# Side-chain replacements in a minibinder against a bacterial STAS domain protein

The target was a bacterial STAS domain-containing protein, and the binder was a 91-residue minibinder.

Target sequence: MRAAMPEYYEIKIMGHLDLHWSDWFAGMKLTHLEGDETLLAGTLPDQAALHSLLERIRDLNLTLILVNCGSPSTQDADKNNKE

Starting binder sequence: SLPRRMNLLEALEYLRENSSALRPGQREAVEFHRNFVKEPIEEGETNLPYLEFDEEKEEYRVASPSVPEYFYSIVRIVLMLLKRVVEAKRQ

Computed backbone of the complex, before any changes:
Amino acid sequence: MRAAMPEYYEIKIMGHLDLHWSDWFAGMKLTHLEGDETLLAGTLPDQAALHSLLERIRDLNLTLILVNCGSPSTQDADKNNKE
Amino acid sequence: SLPRRMNLLEALEYLRENSSALRPGQREAVEFHRNFVKEPIEEGETNLPYLEFDEEKEEYRVASPSVPEYFYSIVRIVLMLLKRVVEAKRQ
């Protein structure tokens, strides 16, 4: 069996979405960025979940800026060993 | 035809009742946000933003002097969906 593995995604859209929209976007964490942008970040279980989320972005006529898959390096240099 | 002025909840109801121009996912978004807007009202929030039709631009715009941050994104999405409905009614 070759199942899709959960992957970490960062999806940036134009505009600010309030944090309560998290449930609409598959529970992803929403962060407001400078320049009227919103970052959606979190783990999605497979590609179908990713495409469903992108479809929701399209249905709301939101402008997709970028999609990154996979975490930045997990070395301590990126995380100050603090949560 | 087109309402001259609606508060945010009335606008979401209008979108639900005039949803033929909306894709199924957009209709789901209307229902989701309609329920979400009701929660503040039921908890005592009474300052819903108002939207009004701008005759010169033929589109809706915010008419309230301020919009609580809680409603910023919802208002923006509603205005976008209203634009689709307005365009459909003109054609």

The site comprised target residues His20, Trp21, Asp23, Trp24, Arg56, Asp59 and Leu60 in helices, and His16, Leu17, Asp18, Asn61 and Leu62 in loops. The binder faced it mainly with helices 2 and 3. All structures and binding effects were computed rather than measured, and they may be mistaken.

Each mutant was made from, and compared with, the best design so far, called the incumbent. Replacements always refer to the binder.

## 1. Y70D

Y70D was predicted to leave the stability of the complex essentially unchanged. Tyr70, in a binder loop, had packed against target His20, whereas the aspartate gave up that contact and lay near the like charge of target Asp18. Neither change appeared to matter much, and the starting design remained the incumbent.

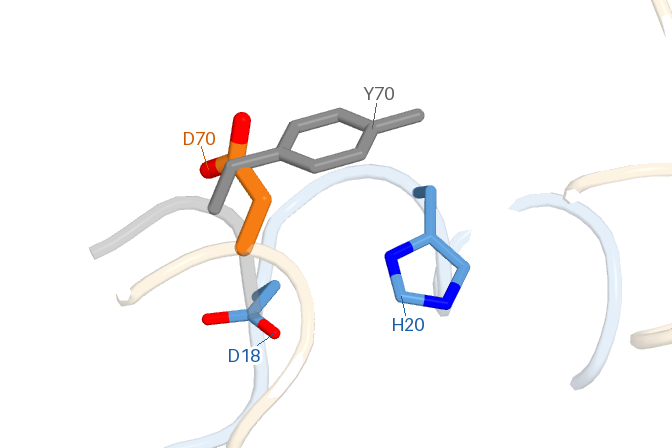
Y70D beside target Asp18 and His20, with the old side chain gray, the new one orange and target residues blue. Throughout, dashed lines are the polar contacts of just the one model drawn; the discussion ignores those that don't recur across predictions.

## 2. R23L/M80F

Together, R23L and M80F were predicted to stabilize the complex. Binder loop residue Arg23 had formed a salt bridge with target Asp59 and a hydrogen bond to the backbone of target Arg58, but sat near that arginine's positive charge. Leucine removed both the attractions and the repulsion, only grazing Asp59.

In helix 3, Phe80 packed against target Leu60 and Asn61 as methionine had, and binder Ala29 gained contact with Leu60. Relief of repulsion or a more rigid side chain may have helped, but the effects were not separated. This mutant became the incumbent.

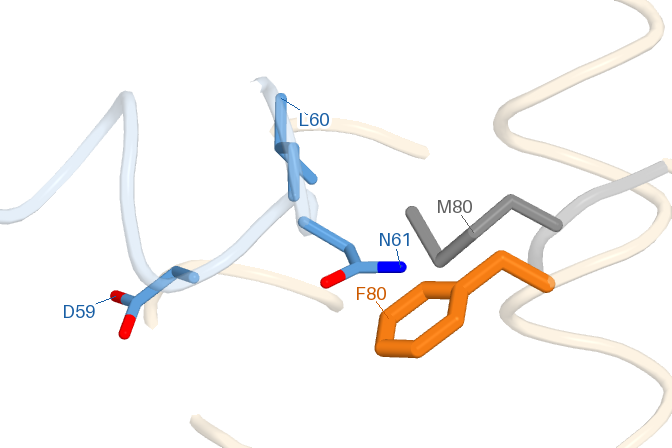
M80F with target Asp59, Leu60 and Asn61.

## 3. E69D/S73A

The E69D/S73A pair was predicted to destabilize the complex. Shortening binder loop residue Glu69 ended its marginal contact with target Asp18. In helix 3, Ser73 had packed against target Leu17 and Trp21 and hydrogen-bonded to the latter, while alanine kept only the Trp21 packing. The missing hydroxyl was a plausible cause, although it was not tested alone. Neither replacement was kept.

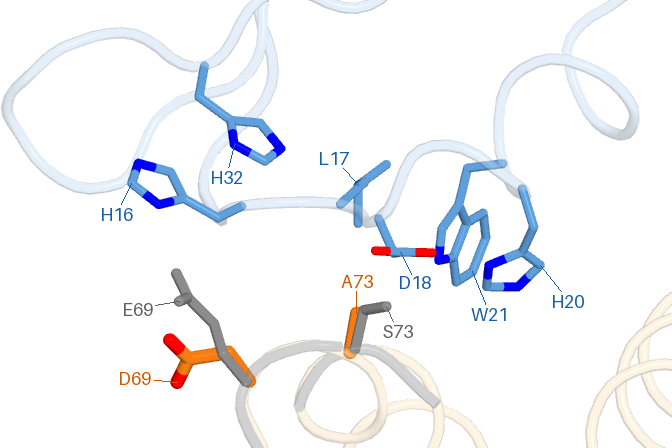
E69D/S73A with target residues including Leu17, Asp18 and Trp21.

## 4. F80K

A large destabilization was predicted for F80K, and it was rejected. Binder Phe80 had rested on target Leu60 and Asn61, but the lysine mutant could not be placed reliably on the target, so its contacts were unknown. A flexible, charged side chain was probably a poor substitute for the ring on this partly nonpolar patch.

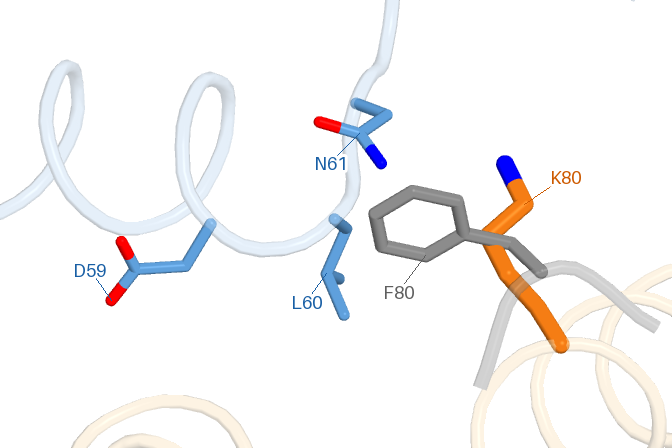
F80K with target Asp59, Leu60 and Asn61.

## 5. H33M

H33M was predicted to stabilize the complex greatly and gave a new incumbent. His33, in binder helix 2, had hydrogen-bonded to target His20 and packed against His20 and Trp21. Methionine contacted only Trp21.

Binder Phe32 also shifted its packing from target Asp23 to Trp21, and binder Glu69 gained a hydrogen bond to target His16. Packing was lost between binder Ala29 and target Leu60, and between binder Ser73 and Trp21. A pliable, nonpolar side chain may have fitted the tryptophan's indole ring well enough to outweigh these losses.

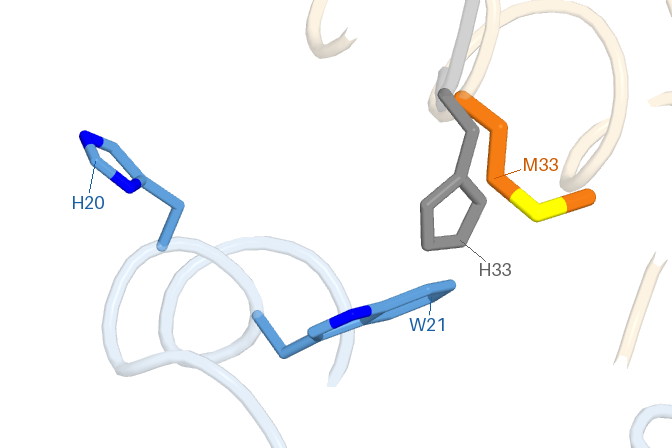
H33M with target His20 and Trp21.

## 6. F32M/F36K

Combining F32M with F36K was predicted to destabilize the complex. In binder helix 2, Met32 preserved the phenylalanine's contacts with target Trp21 and Trp24, but Lys36 scarcely reached target His20, against which Phe36 had packed. The hydrogen bond from binder Glu69 to target His16 also disappeared. Losing either ring may have reduced the fit to this aromatic surface, and both phenylalanines were retained.

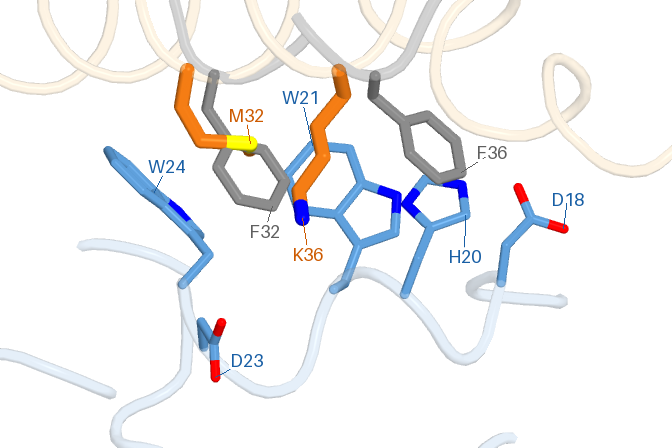
F32M/F36K with target residues including His20, Trp21 and Trp24.

## 7. Q26Y/M33Y/I77M

The triple mutant Q26Y/M33Y/I77M was predicted to destabilize the complex severely and was discarded. In the incumbent, binder Gln26 had hydrogen-bonded to the backbone of target Asp59, Met33 had packed on target Trp21, and Ile77 had spanned target Trp21 and Leu60. No dependable binding arrangement emerged for the mutant. The bulky tyrosines may have crowded the interface, but no single replacement could be blamed.

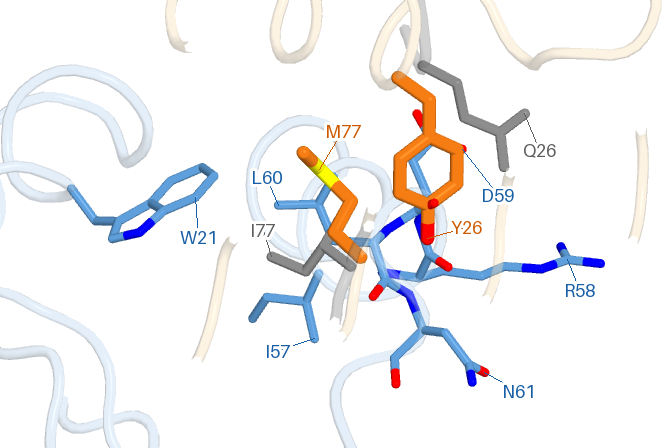
Q26Y and I77M laid onto the earlier design's pose, with target residues including Trp21, Asp59 and Leu60.

## 8. F80Q

With F80Q, the complex was predicted to be destabilized. The glutamine hydrogen-bonded to target Asn61 instead of packing against Leu60 and Asn61, and binder Glu69 lost its bond to target His16. An exposed hydrogen bond, which competes with water, apparently did not compensate for the ring. Phe80 stayed.

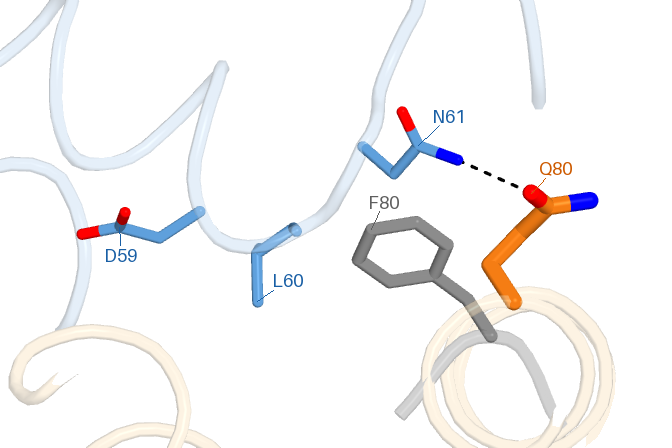
F80Q with target Asp59, Leu60 and Asn61.

## 9. F80A

F80A was predicted to destabilize the complex and was not adopted. Alanine still touched target Asn61 but no longer reached Leu60. Elsewhere, binder Phe32 regained target Asp23, and the bond between binder Glu69 and target His16 was absent. Because alanine adds no polar group, the result suggested that the size of the ring mattered.

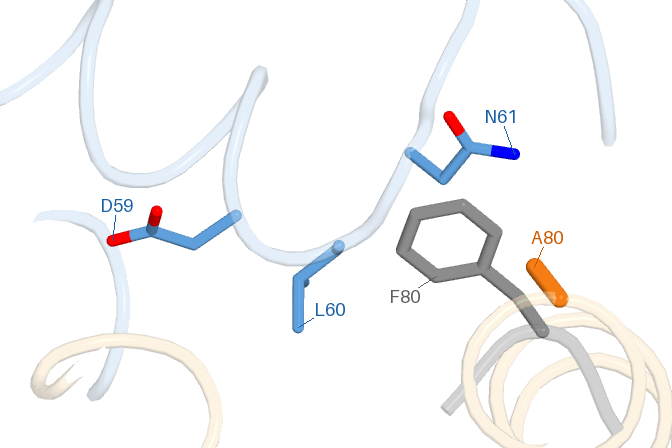
F80A with target Asp59, Leu60 and Asn61.

## 10. F36Y

No appreciable change in stability was predicted for F36Y. The tyrosine preserved the ring packing against target His20 and added a hydrogen bond to it, while binder Glu69 lost its bond to target His16. The hydroxyl was thus accommodated without evident benefit, and the incumbent stood.

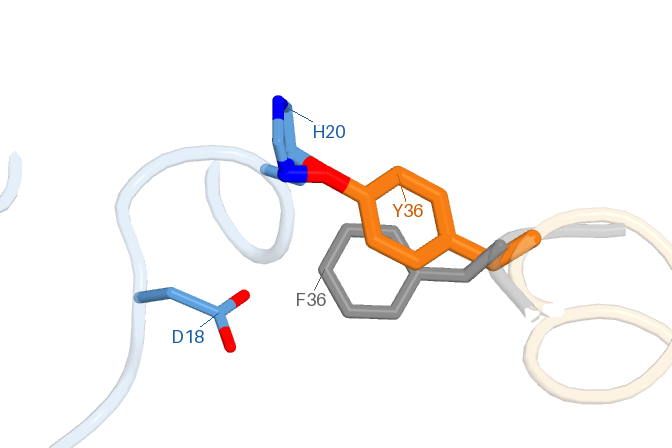
F36Y with target Asp18 and His20.

## 11. I77L

I77L was predicted to destabilize the complex strongly. Ile77, in binder helix 3, had packed against both target Trp21 and Leu60, whereas leucine held only Leu60. Binder Arg76 gained hydrogen bonds to the backbone of target Leu60 and Asn61, and binder Glu69 lost its bond to target His16. Since the two side chains are isomers, shape was the likely cause, with the β-branch of isoleucine better placed to meet Trp21. Ile77 was retained.

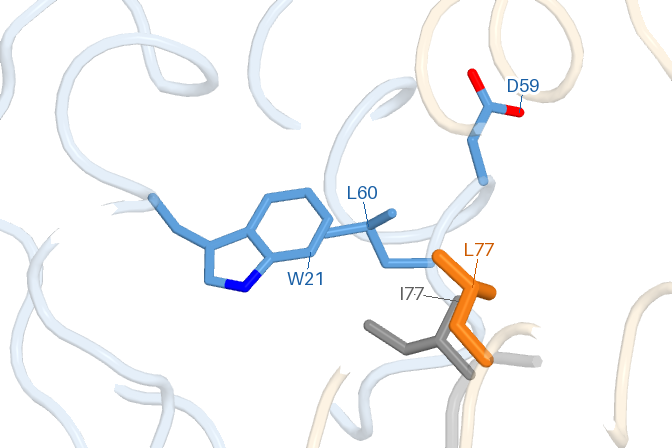
I77L with target Trp21, Asp59 and Leu60.

## 12. L81Q

The prediction for L81Q was a destabilized complex, so it was dropped. Both leucine and glutamine at this helix 3 position only brushed target Asp59, so direct contacts did not explain the result. Binder Gln26, however, lost its hydrogen bond to the Asp59 backbone, suggesting that Leu81 helped position its neighbors.

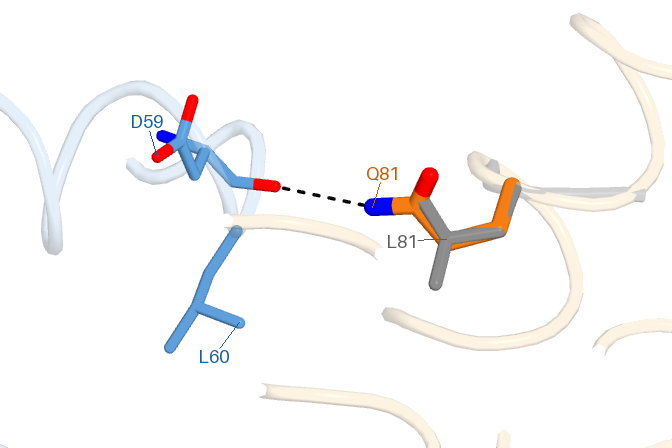
L81Q with target Asp59 and Leu60.

## 13. E39P

E39P was predicted neither to stabilize nor to destabilize the complex. Neither side chain at this position in binder helix 2 made lasting contact with the target, although binder Phe36 gained packing against target Trp21. Proline often disrupts helices but appeared tolerated here. It was not carried forward.

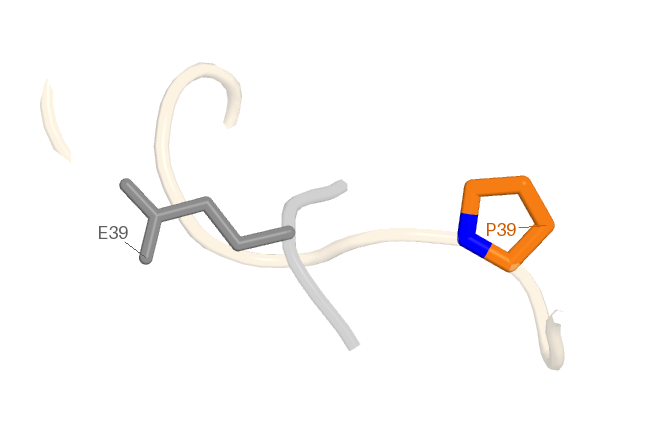
E39P, with the old binder laid onto the new pose and no target residue near enough to be drawn.

## 14. G25N

Predicted stability was about the same with G25N. Gly25, in binder helix 2, had lain just within reach of target Trp24 and Asp59. Asparagine packed against Asp59 and hydrogen-bonded to it, and binder Ala29 regained target Leu60. The cost of taking water away from these polar groups may have offset the new contacts. The incumbent was unchanged.

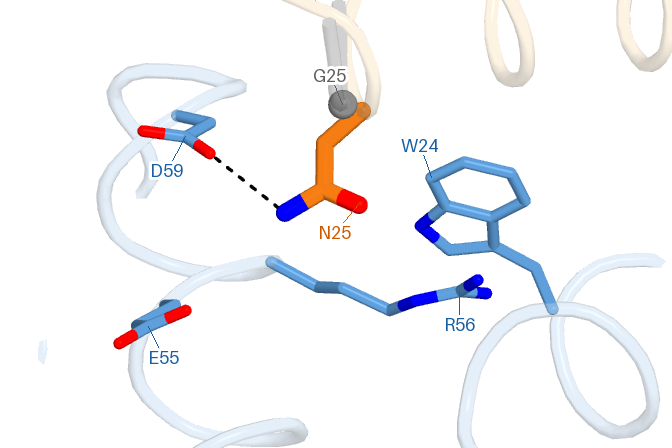
G25N with target Trp24, Glu55, Arg56 and Asp59.

## 15. Q26R/M33L

Q26R/M33L was predicted to destabilize the complex markedly and was rejected. Binder Arg26 reproduced the glutamine's packing and backbone hydrogen bond at target Asp59, and Leu33 still packed on target Trp21.

The differences lay elsewhere. Binder Ser73 lost its packing on target Leu17 and its hydrogen bond to Trp21, and bonded to the backbone of target His16 instead. Binder Glu69 released His16, while Phe36 gained Trp21. Branched leucine may have shifted the fit around the tryptophan, but arginine could equally have been responsible.

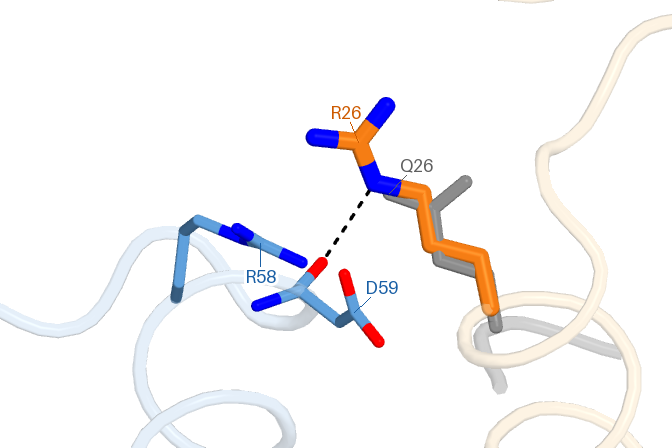
Q26R with target Arg58 and Asp59.

## 16. A29I/Y70K/F80S

A steep loss of stability was predicted for A29I/Y70K/F80S. In helix 2, Ile29 extended the alanine's contact with target Trp24 to Asp59 and Leu60. Lys70 lay at the fringe of target Asp18, losing the tyrosine's faint contact with His20. Ser80 exchanged ring packing for a hydrogen bond to target Asn61, and binder Glu69 lost its bond to target His16.

Removing the ring probably contributed, given the earlier results at position 80, but crowding by Ile29 or an effect of Lys70 could not be excluded. None was kept.

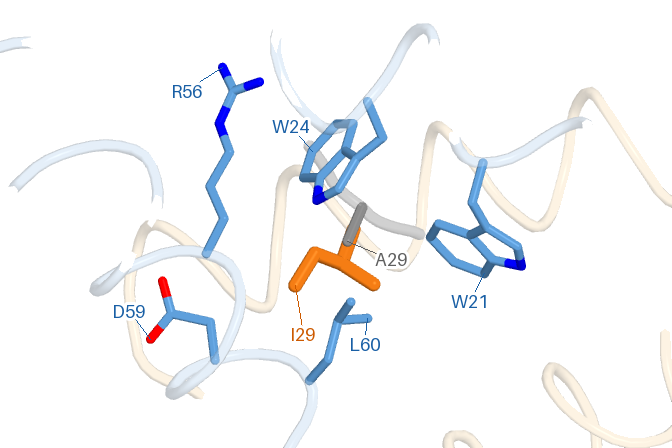
A29I with target residues including Trp24, Asp59 and Leu60.

## 17. F80Y

F80Y left the predicted stability much as it was, and Phe80 was retained. Tyrosine packed against target Asn61 but not Leu60. Set beside the lysine, glutamine and alanine mutants, this suggested that a large aromatic side chain mattered more than the Leu60 contact itself.

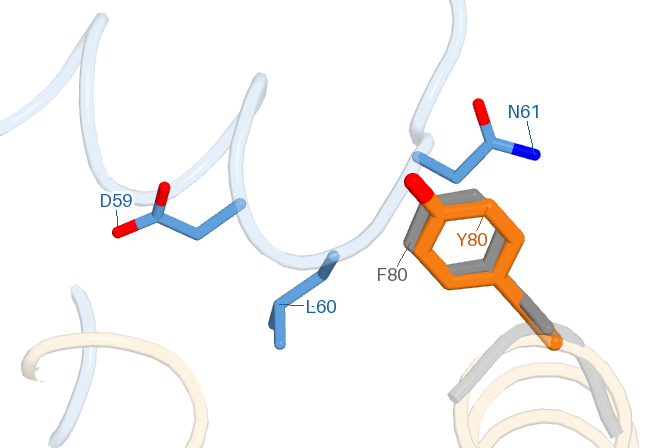
F80Y with target Asp59, Leu60 and Asn61.

## 18. Y70H/Y72P/I74T

Y70H/Y72P/I74T was predicted to stabilize the complex and became the incumbent. His70 made no persistent target contact, while Pro72 lightly touched target Asp18, which Tyr72 had not. In helix 3, Ile74 had only skimmed target Trp21. Threonine hydrogen-bonded to both Trp21 and Asp18, engaging the aspartate through its backbone as well.

Binder Phe32 gained packing on target Asp23, Phe36 on Trp21 and Phe71 on His20. Hydrogen bonds from binder Glu69 to target His16 and from Ser73 to Trp21 were lost. Threonine's polar contacts offered a plausible explanation, and proline may have stiffened the start of the helix, but no replacement was tested alone.

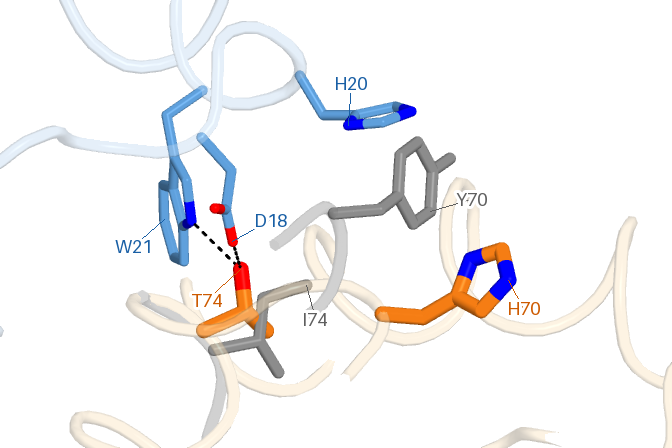
Y70H and I74T with target Asp18, His20 and Trp21.

## The best design and what the predictions favored

The best design carried R23L/H33M/Y70H/Y72P/I74T/M80F. It was predicted to form a much more stable complex than the starting binder, and its interface was modelled with confidence.

Final binder sequence: SLPRRMNLLEALEYLRENSSALLPGQREAVEFMRNFVKEPIEEGETNLPYLEFDEEKEEYRVASPSVPEHFPSTVRIVLFLLKRVVEAKRQ

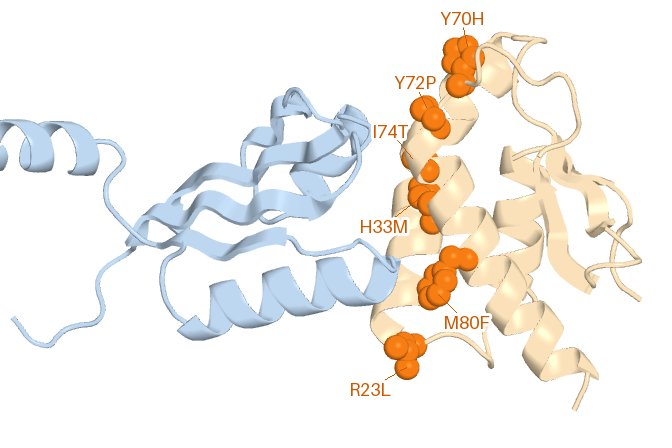
The final complex, with the target pale blue, the binder pale orange and side chains differing from the start as orange spheres.

The predictions favored shape-matched nonpolar packing around target Trp21, with methionine at binder position 33 and isoleucine at 77, which also reached target Leu60 and Leu62. Binder Phe32 and a phenylalanine or tyrosine at 36 covered the aromatic surface of target His20, Trp21 and Trp24, supported by Ala29 and Phe71. Position 80 was best served by an aromatic ring against target Asn61.

Polar contacts flanked this core. The small hydroxyl-bearing binder residues Ser73 and Thr74 engaged target Asp18, Gln26 bonded to the backbone of target Asp59, and Glu28 formed a salt bridge with target Arg56, although these were not tested individually.

The predictions argued against leucine at 77, glutamine at 81, small or nonaromatic polar side chains at 80, and removing the rings at 32 and 36 together. Added hydrogen bonds at positions 25 and 36 brought no clear gain, and none of those introduced at 80 made up for the lost ring.